# Side-chain changes in a minibinder against a Bacteriovoracales serine aminopeptidase S33 domain-containing protein

A surface that mixes hydrophobic side chains with lysines and arginines poses a chemical problem: a binder must cover the nonpolar atoms without leaving buried charges unpaired. The largely helical site studied here, on a serine aminopeptidase S33 domain-containing protein from Bacteriovoracales, was such a surface.

Target sequence, possibly a single domain: MNWLLLRGLARDSRHWYEFPDYVKKMKGTNHVFAIDYLGVGSKNEEKSPLKISDYVEDMRSDWLKLKEENDGPWSVIGISMGGMMALDWCERHSDDFEHAVLLNTSTSDSGKIYHRMSLEAVTTFSKLAFNNNHREREEKALSLTVKMKELSDDLLDAYAAYFEERPLNRANFVRQLIAASHYRLPKKLKTDVLLLAGKQDKLANYKCSVEISKRLGAALELHEQAGHDLPLDDPEWIIKKIEEHYLDSK

Starting 66-residue minibinder: DDDDDDEMRAFAKVAALLIRYPDRFDSDDEIDRFIDAFLDADEDFKRRPKGMSDDELFALALEIIR

In silico complex, binder last:
Amino acid sequence: MNWLLLRGLARDSRHWYEFPDYVKKMKGTNHVFAIDYLGVGSKNEEKSPLKISDYVEDMRSDWLKLKEENDGPWSVIGISMGGMMALDWCERHSDDFEHAVLLNTSTSDSGKIYHRMSLEAVTTFSKLAFNNNHREREEKALSLTVKMKELSDDLLDAYAAYFEERPLNRANFVRQLIAASHYRLPKKLKTDVLLLAGKQDKLANYKCSVEISKRLGAALELHEQAGHDLPLDDPEWIIKKIEEHYLDSK
Amino acid sequence: DDDDDDEMRAFAKVAALLIRYPDRFDSDDEIDRFIDAFLDADEDFKRRPKGMSDDELFALALEIIR
């Protein structure tokens, strides 16, 4: 199995940090790839689209090159907005992936609270976007999203360096918010879906994953202690749930 | 009280409007042009949205993308 990793809002492939190493050690894994979407990381000079489908088409052109060099099968892991991209990708290109694992994702119609992004939430994100101390910005952002671990200096220094090397501009940040705020859940998918959510997630309430699970008939696992950054909080739990669902009989 | 704080709050108001009411624009191209024009504007202009109603902000958006 080859695995493709899709990051969420305002984050790029480097922000997976140590998680790709855990996926590489998982049973039956051949290769692991994390790619950047339009407006982040290696593509930070490009314009972020206003629709999730346009992010997917660009990333799919990159993935087709990877597929030429790496025989399948392929599966996808998407976190938050990356889960929306995985959903759209599986809906419109239903033969590309065998499995889709969605971490702390949501859609505009799965939990009505997120259909109406509040001024308070947008203000919180705006304060981070206007904080020019990059290490302080990352510490504040990670404090909202990581619940099970202390934030190490190595992690904070790495995240600050990622931004300094490949800044996210505010126009692209707004475009990403627009795209994520209007993505609607597909009525059904051919691709097998596993939903993993942290109950302490304050950005994408885990009840969004409960609703998606109900509407798609998809398997769901909830982590009692994890926040939004599930791959930072408990990467081993993610691997265990993937192995139990797809590889092991329990 | 801080001019940077006023700019941040105006940005938040613009972002919130665009997220909640994209259908008030004729196309995604108008939204893109407004985003670019607003963020490339001078500092005094960037503070103006803080005190506006949604209707006043839409009128400003249409004015600056012409």

All structures and outcomes came from prediction, and none was measured. Each mutant was compared with the template, the best design up to that point. Residues belong to the binder unless assigned to the target.

## 1. Phe11 to His, Ala16 to Glu

In helix 1, Phe11 lay against target Ser126, Phe130, Arg170 and Val174, while Ala16 grazed target Leu119 and Val122. For this mutant, predicted affinity fell sharply. The model could not place the binder reliably, perhaps because both changes brought polar groups to hydrophobic surface.

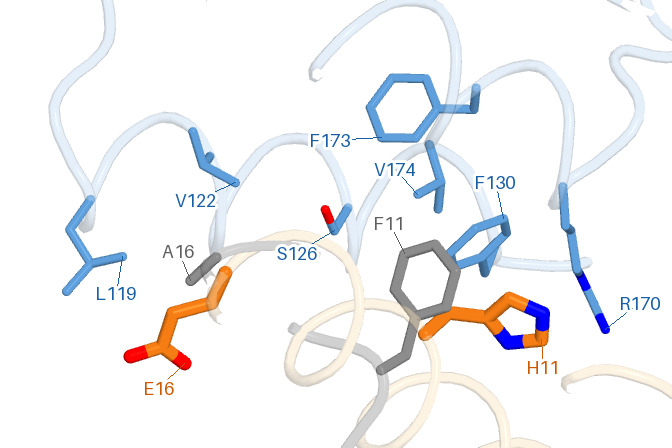
Phe11 to His and Ala16 to Glu (old side chains gray, new orange), with target residues including Leu119, Phe130 and Val174 in blue. Only one of the repeated predictions is pictured each time, with dashes for its possible hydrogen bonds; the text counts only contacts that most of the models share.

## 2. Ile19 to Phe, Asp28 to Glu

Ile19 in helix 1 contacted target Met117, Leu177 and Ile178, and its backbone hydrogen-bonded to target His182. Asp28 in helix 2 touched target Leu50 and paired with target Lys51. These changes were predicted to underperform the template by a wide margin. No dependable pose emerged; the rigid ring may have fitted poorly where isoleucine had sat.

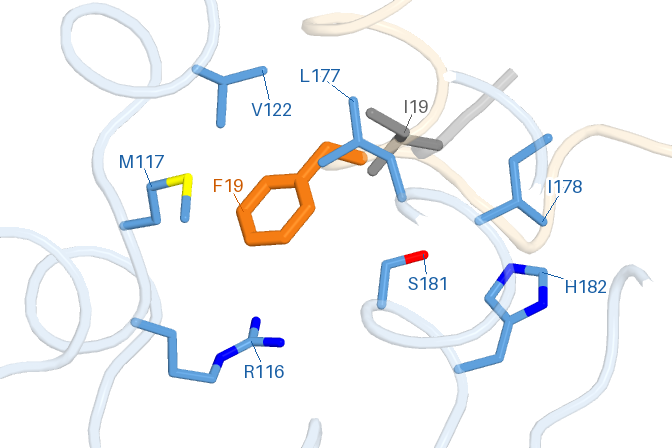
Ile19 to Phe, with target Met117, Leu177 and Ile178.

## 3. Ala12 to Glu, Glu43 to Arg

Ala12 in helix 1 rested on target Val122, whereas Glu43 in helix 3 had no lasting contact. With both changes, modelled binding appeared greatly diminished. The binding mode was uncertain, but location made the new charge at position 12 the likelier cause.

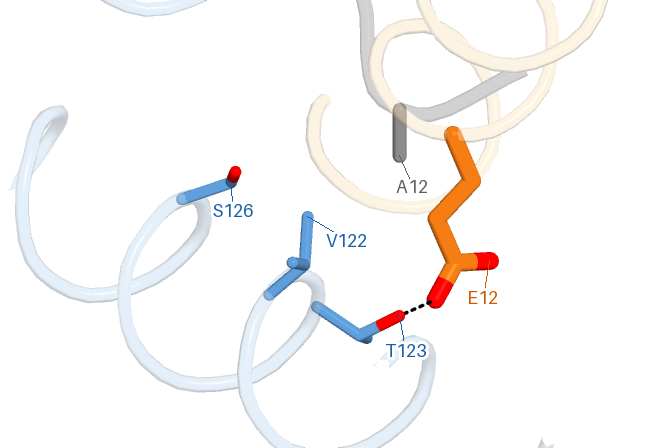
Ala12 to Glu, with target Val122, Thr123 and Ser126.

## 4. Asp32 to His, Leu39 to Phe

In helix 2, Asp32 formed a salt bridge with target Arg175, and Leu39 touched target Ala171. Predicted affinity rose, and this mutant became the template. His32 hydrogen-bonded to target Arg175 and lay against target Lys47 and Leu50, while Phe39 covered target Arg170, Ala171 and Val174. Broader packing by either ring, or both, probably outweighed the lost salt bridge.

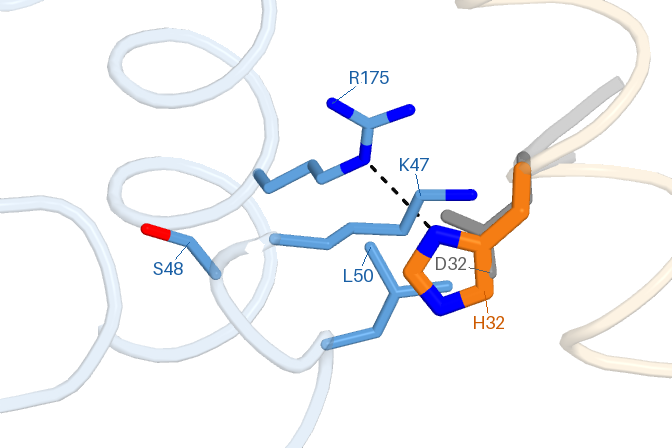
Asp32 to His, with target Lys47, Leu50 and Arg175.

## 5. Glu7 to Gln, Ala12 to Arg

Glu7 in helix 1 leaned on target Phe130, and Ala12 now lightly touched target Leu119, Val122, Thr123 and Ser126. In the prediction, the pair fell far short of the template. Gln7 only brushed target Phe130, Arg12 skimmed target Thr123 and Ser126, and Phe11 exchanged target Arg170 for Phe173. The bulky arginine may have displaced the helix.

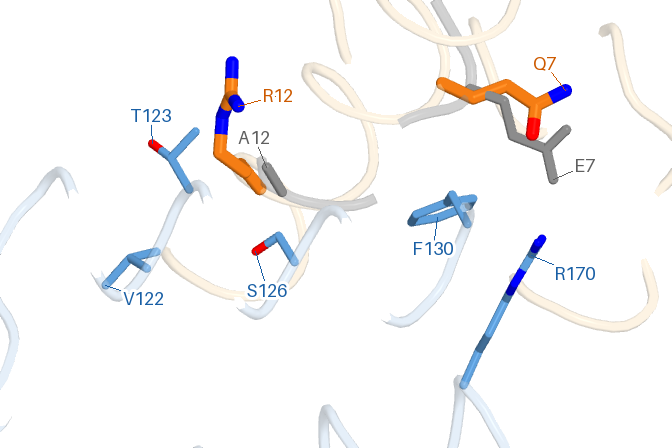
Glu7 to Gln and Ala12 to Arg, with target Thr123, Ser126 and Phe130.

## 6. Glu7 to Phe, His32 to Tyr

Glu7 contacted target Phe130, while His32 engaged target Lys47, Leu50 and Arg175. In the presence of these changes, computed binding appeared much weaker. No reliable complex was available to explain why, although tyrosine may have been too long for the histidine's place.

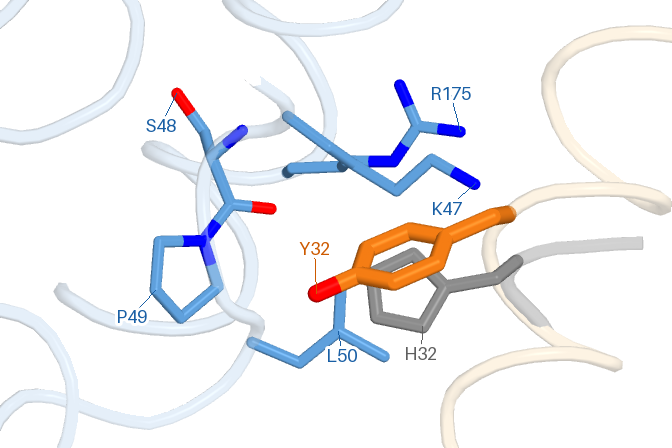
His32 to Tyr laid onto the earlier design's pose, with target Lys47, Leu50 and Arg175.

## 7. Met8 to Glu, Ala12 to Arg

Met8 lay across target Ser126, Lys127 and Phe130, one turn from Ala12 and its light contacts around target Val122. For this mutant, expected affinity fell. Glu8 kept the same partners, Arg12 met target Ser126, and Phe11 gained target Phe173. The contacts did not explain the loss, though removing water from two new charges could have been costly.

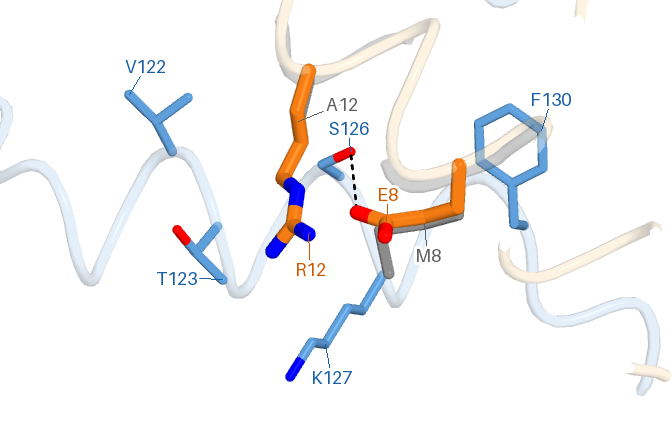
Met8 to Glu and Ala12 to Arg, with target Ser126, Lys127 and Phe130.

## 8. Phe11 to Tyr, Ile19 to Phe

Phe11 sat among target Ser126, Phe130, Arg170 and Val174; Ile19 engaged target Leu177, Ile178 and His182. The combination was predicted to bind far less well than the template. Tyr11 kept its neighbours and hydrogen-bonded to the backbone of target Arg170. Phe19 contacted target Met117, Leu177 and Ser181 but lost the backbone bond to target His182. Either burying the hydroxyl or accommodating the ring at 19 could have been responsible.

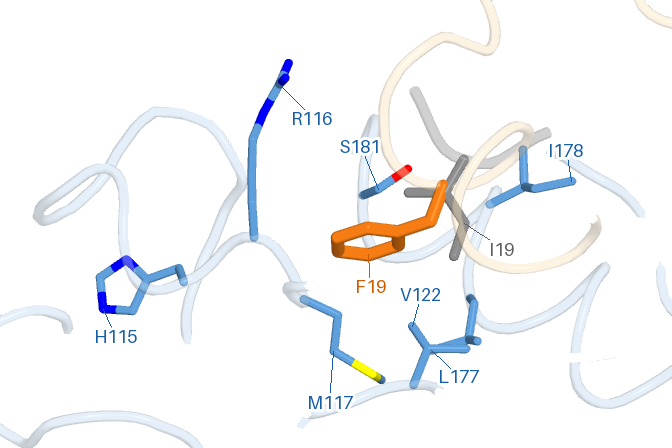
Ile19 to Phe, with target Met117, Leu177 and Ser181.

## 9. Ala12 to Lys, Phe39 to Met

Ala12 grazed the target helix around Thr123, and Phe39 covered target Arg170, Ala171 and Val174. With these changes, modelled binding appeared diminished. Lys12 hydrogen-bonded to target Thr123, but Met39 missed target Val174 and Phe11 lost target Arg170. The new bond apparently did not repay the lost packing.

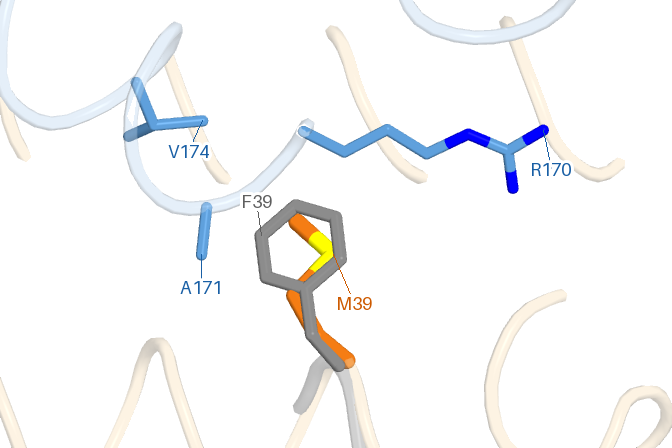
Phe39 to Met, with target Arg170, Ala171 and Val174.

## 10. Ala16 to Leu, Asp36 to Thr

Ala16 scarcely reached target Leu119 and Val122, while Asp36 in helix 2 formed salt bridges with target Lys47 and Arg175. Predicted affinity dropped steeply. Leu16 packed against both hydrophobic neighbours, but Thr36 made only a hydrogen bond to target Arg175, and Glu7 and Met8 left target Phe130. Losing the carboxylate plausibly outweighed the gains, which included a salt bridge from Asp5 to target Lys127.

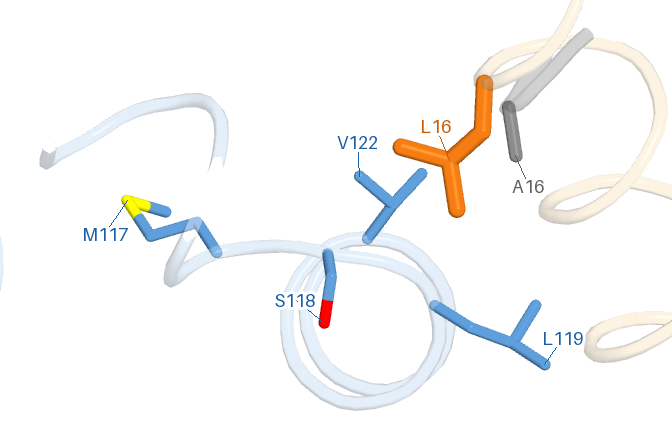
Ala16 to Leu, with target Leu119 and Val122.

## 11. Phe11 to Tyr, Phe39 to Met

Both phenylalanines contacted target Arg170 and Val174, from different helices. In the model, this pair substantially underperformed the template. It had no well-defined pose. Each change had already appeared in a weaker mutant, suggesting that this patch preferred phenylalanine, though neither was tested alone.

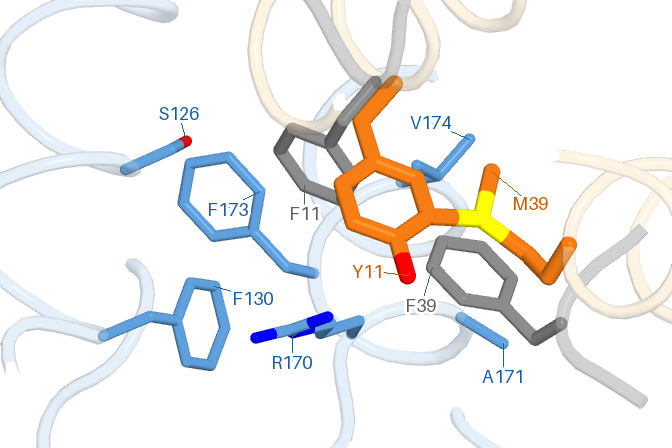
Phe11 to Tyr and Phe39 to Met, with target Phe130, Arg170 and Val174.

## 12. Ala16 to Leu, Tyr21 to His

Ala16 made marginal contact with target Leu119 and Val122; Tyr21, in a loop, had no steady partner. With both changes, predicted binding appeared enhanced, and the mutant became the template. Leu16 packed against those two residues, while His21 stayed unengaged. Asp5 paired with target Lys127, Glu7 left target Phe130 to pair with target Arg170, and Arg9 reached target Leu119. Leucine probably filled a hydrophobic gap, which would implicate Thr36 in mutant 10, although His21 may have contributed indirectly.

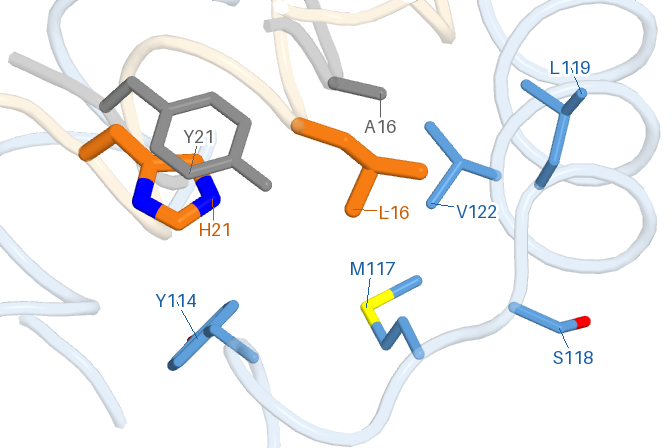
Ala16 to Leu and Tyr21 to His, with target Tyr114, Leu119 and Val122.

## 13. Ala12 to Arg, Glu43 to Met

Ala12 now sat against target Val122 and Thr123, and Glu43 remained off the interface. For this mutant, computed affinity fell. Arg12 kept both partners, but the bridge from Asp5 to target Lys127 disappeared, as did the contacts of Arg9 and Lys13 with target Leu119. Despite gains elsewhere, a long charged residue at 12 again seemed to unsettle helix 1.

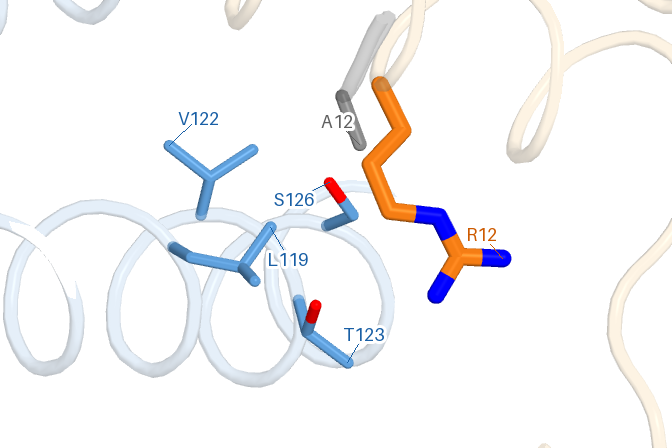
Ala12 to Arg, with target Leu119, Val122 and Thr123.

## 14. Asp5 to Glu, Ala15 to Thr

In helix 1, Asp5 paired with target Lys127 and Ala15 brushed target Val174. The pair roughly matched the template in predicted binding and was not kept. Glu5 had no stable partner, while Thr15 contacted target Val122. Either the salt bridge mattered little or the new packing offset its loss.

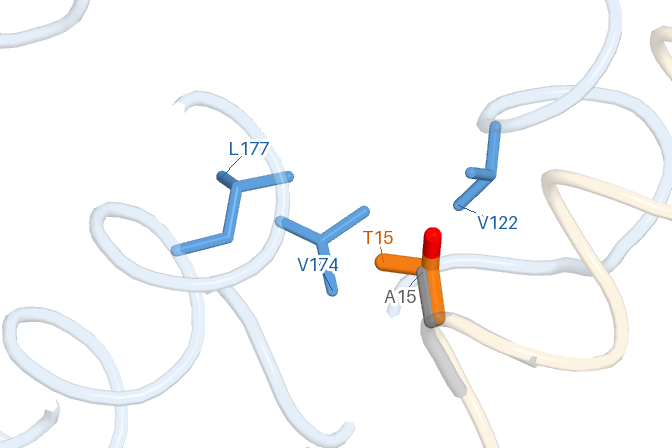
Ala15 to Thr, with target Val122, Val174 and Leu177.

## 15. Glu7 to Gln, Asp26 to Ala

Glu7 formed a salt bridge with target Arg170; the loop residue Asp26 had no persistent contact. With these changes, modelled binding appeared essentially unaffected, and the template was retained. Gln7 hydrogen-bonded to the same arginine, suggesting that a neutral polar partner sufficed.

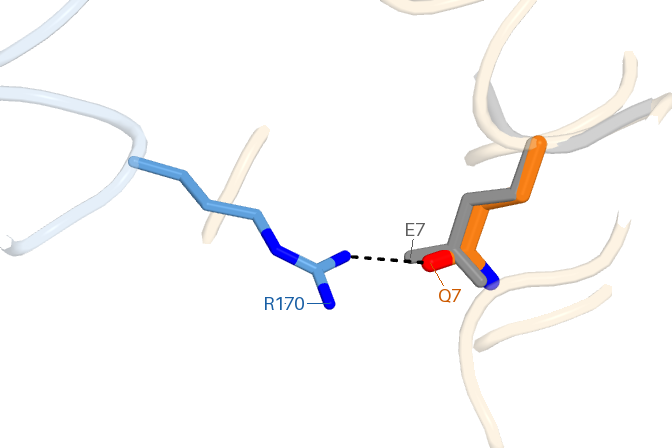
Glu7 to Gln, with target Arg170.

## 16. Met8 to Leu, Phe39 to Leu

Met8 touched target Ser126 and Lys127, and Phe39 spanned target Arg170, Ala171 and Val174. Expected affinity declined. Leu8 preserved its contacts, but Leu39, like methionine earlier, did not reach target Val174, and His32 lost a backbone hydrogen bond to target Arg175. Removal of the ring was the likelier cause.

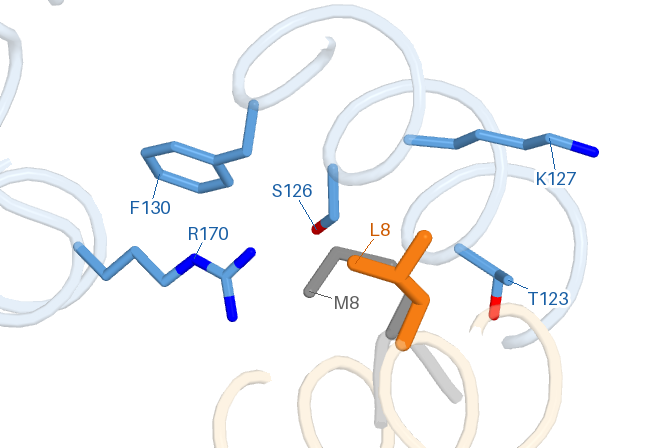
Met8 to Leu, with target Ser126, Lys127 and Phe130.

## 17. Ala15 to Ser, Arg20 to Met

Ala15 lightly touched target Val174, while Arg20, at the end of helix 1, hydrogen-bonded to the backbone of target His115 and Met117. These changes were predicted to underperform the template. Ser15 only grazed target Val122 and Val174, Met20 skimmed target Tyr114 and His115, and Arg9 and Ile19 lost packing. Methionine's side chain cannot donate those hydrogen bonds, which probably loosened this end of the helix.

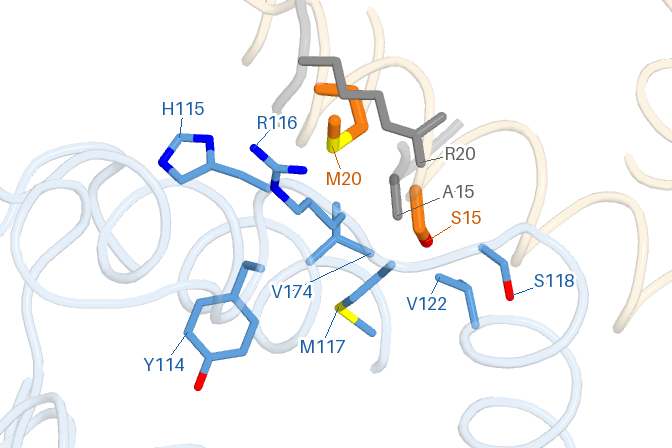
Arg20 to Met and Ala15 to Ser, with target His115, Met117 and Val174.

## What the predictions favored

The best design was mutant 12, carrying Ala16 to Leu, Tyr21 to His, Asp32 to His and Leu39 to Phe. Its interface was modelled with confidence, and its predicted binding far exceeded that of the start.

Final sequence: DDDDDDEMRAFAKVALLLIRHPDRFDSDDEIHRFIDAFFDADEDFKRRPKGMSDDELFALALEIIR

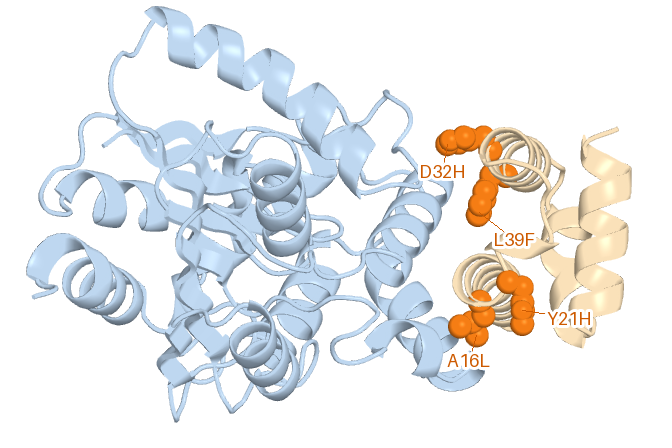
The final complex, with the target pale blue, the binder pale orange and side chains that differ from the start as orange spheres.

Because changes came in pairs, preferences at single positions remained inferences. The predictions favored a hydrophobic centre: Phe11 and Phe39 around target Arg170 and Val174, Leu16 against target Leu119 and Val122, an aliphatic Ile19 and a small Ala12. Around it, they favored Asp36 between target Lys47 and Arg175, His32 beside the same residues, and Arg20 donating hydrogen bonds to the target backbone.

Conservative changes at positions 5 and 7, and threonine at 15, appeared tolerated in the last template. The predictions argued against long charged residues at 12, histidine or tyrosine at 11, phenylalanine at 19, leucine or methionine at 39, and loss of the charged side chains at 20 and 36.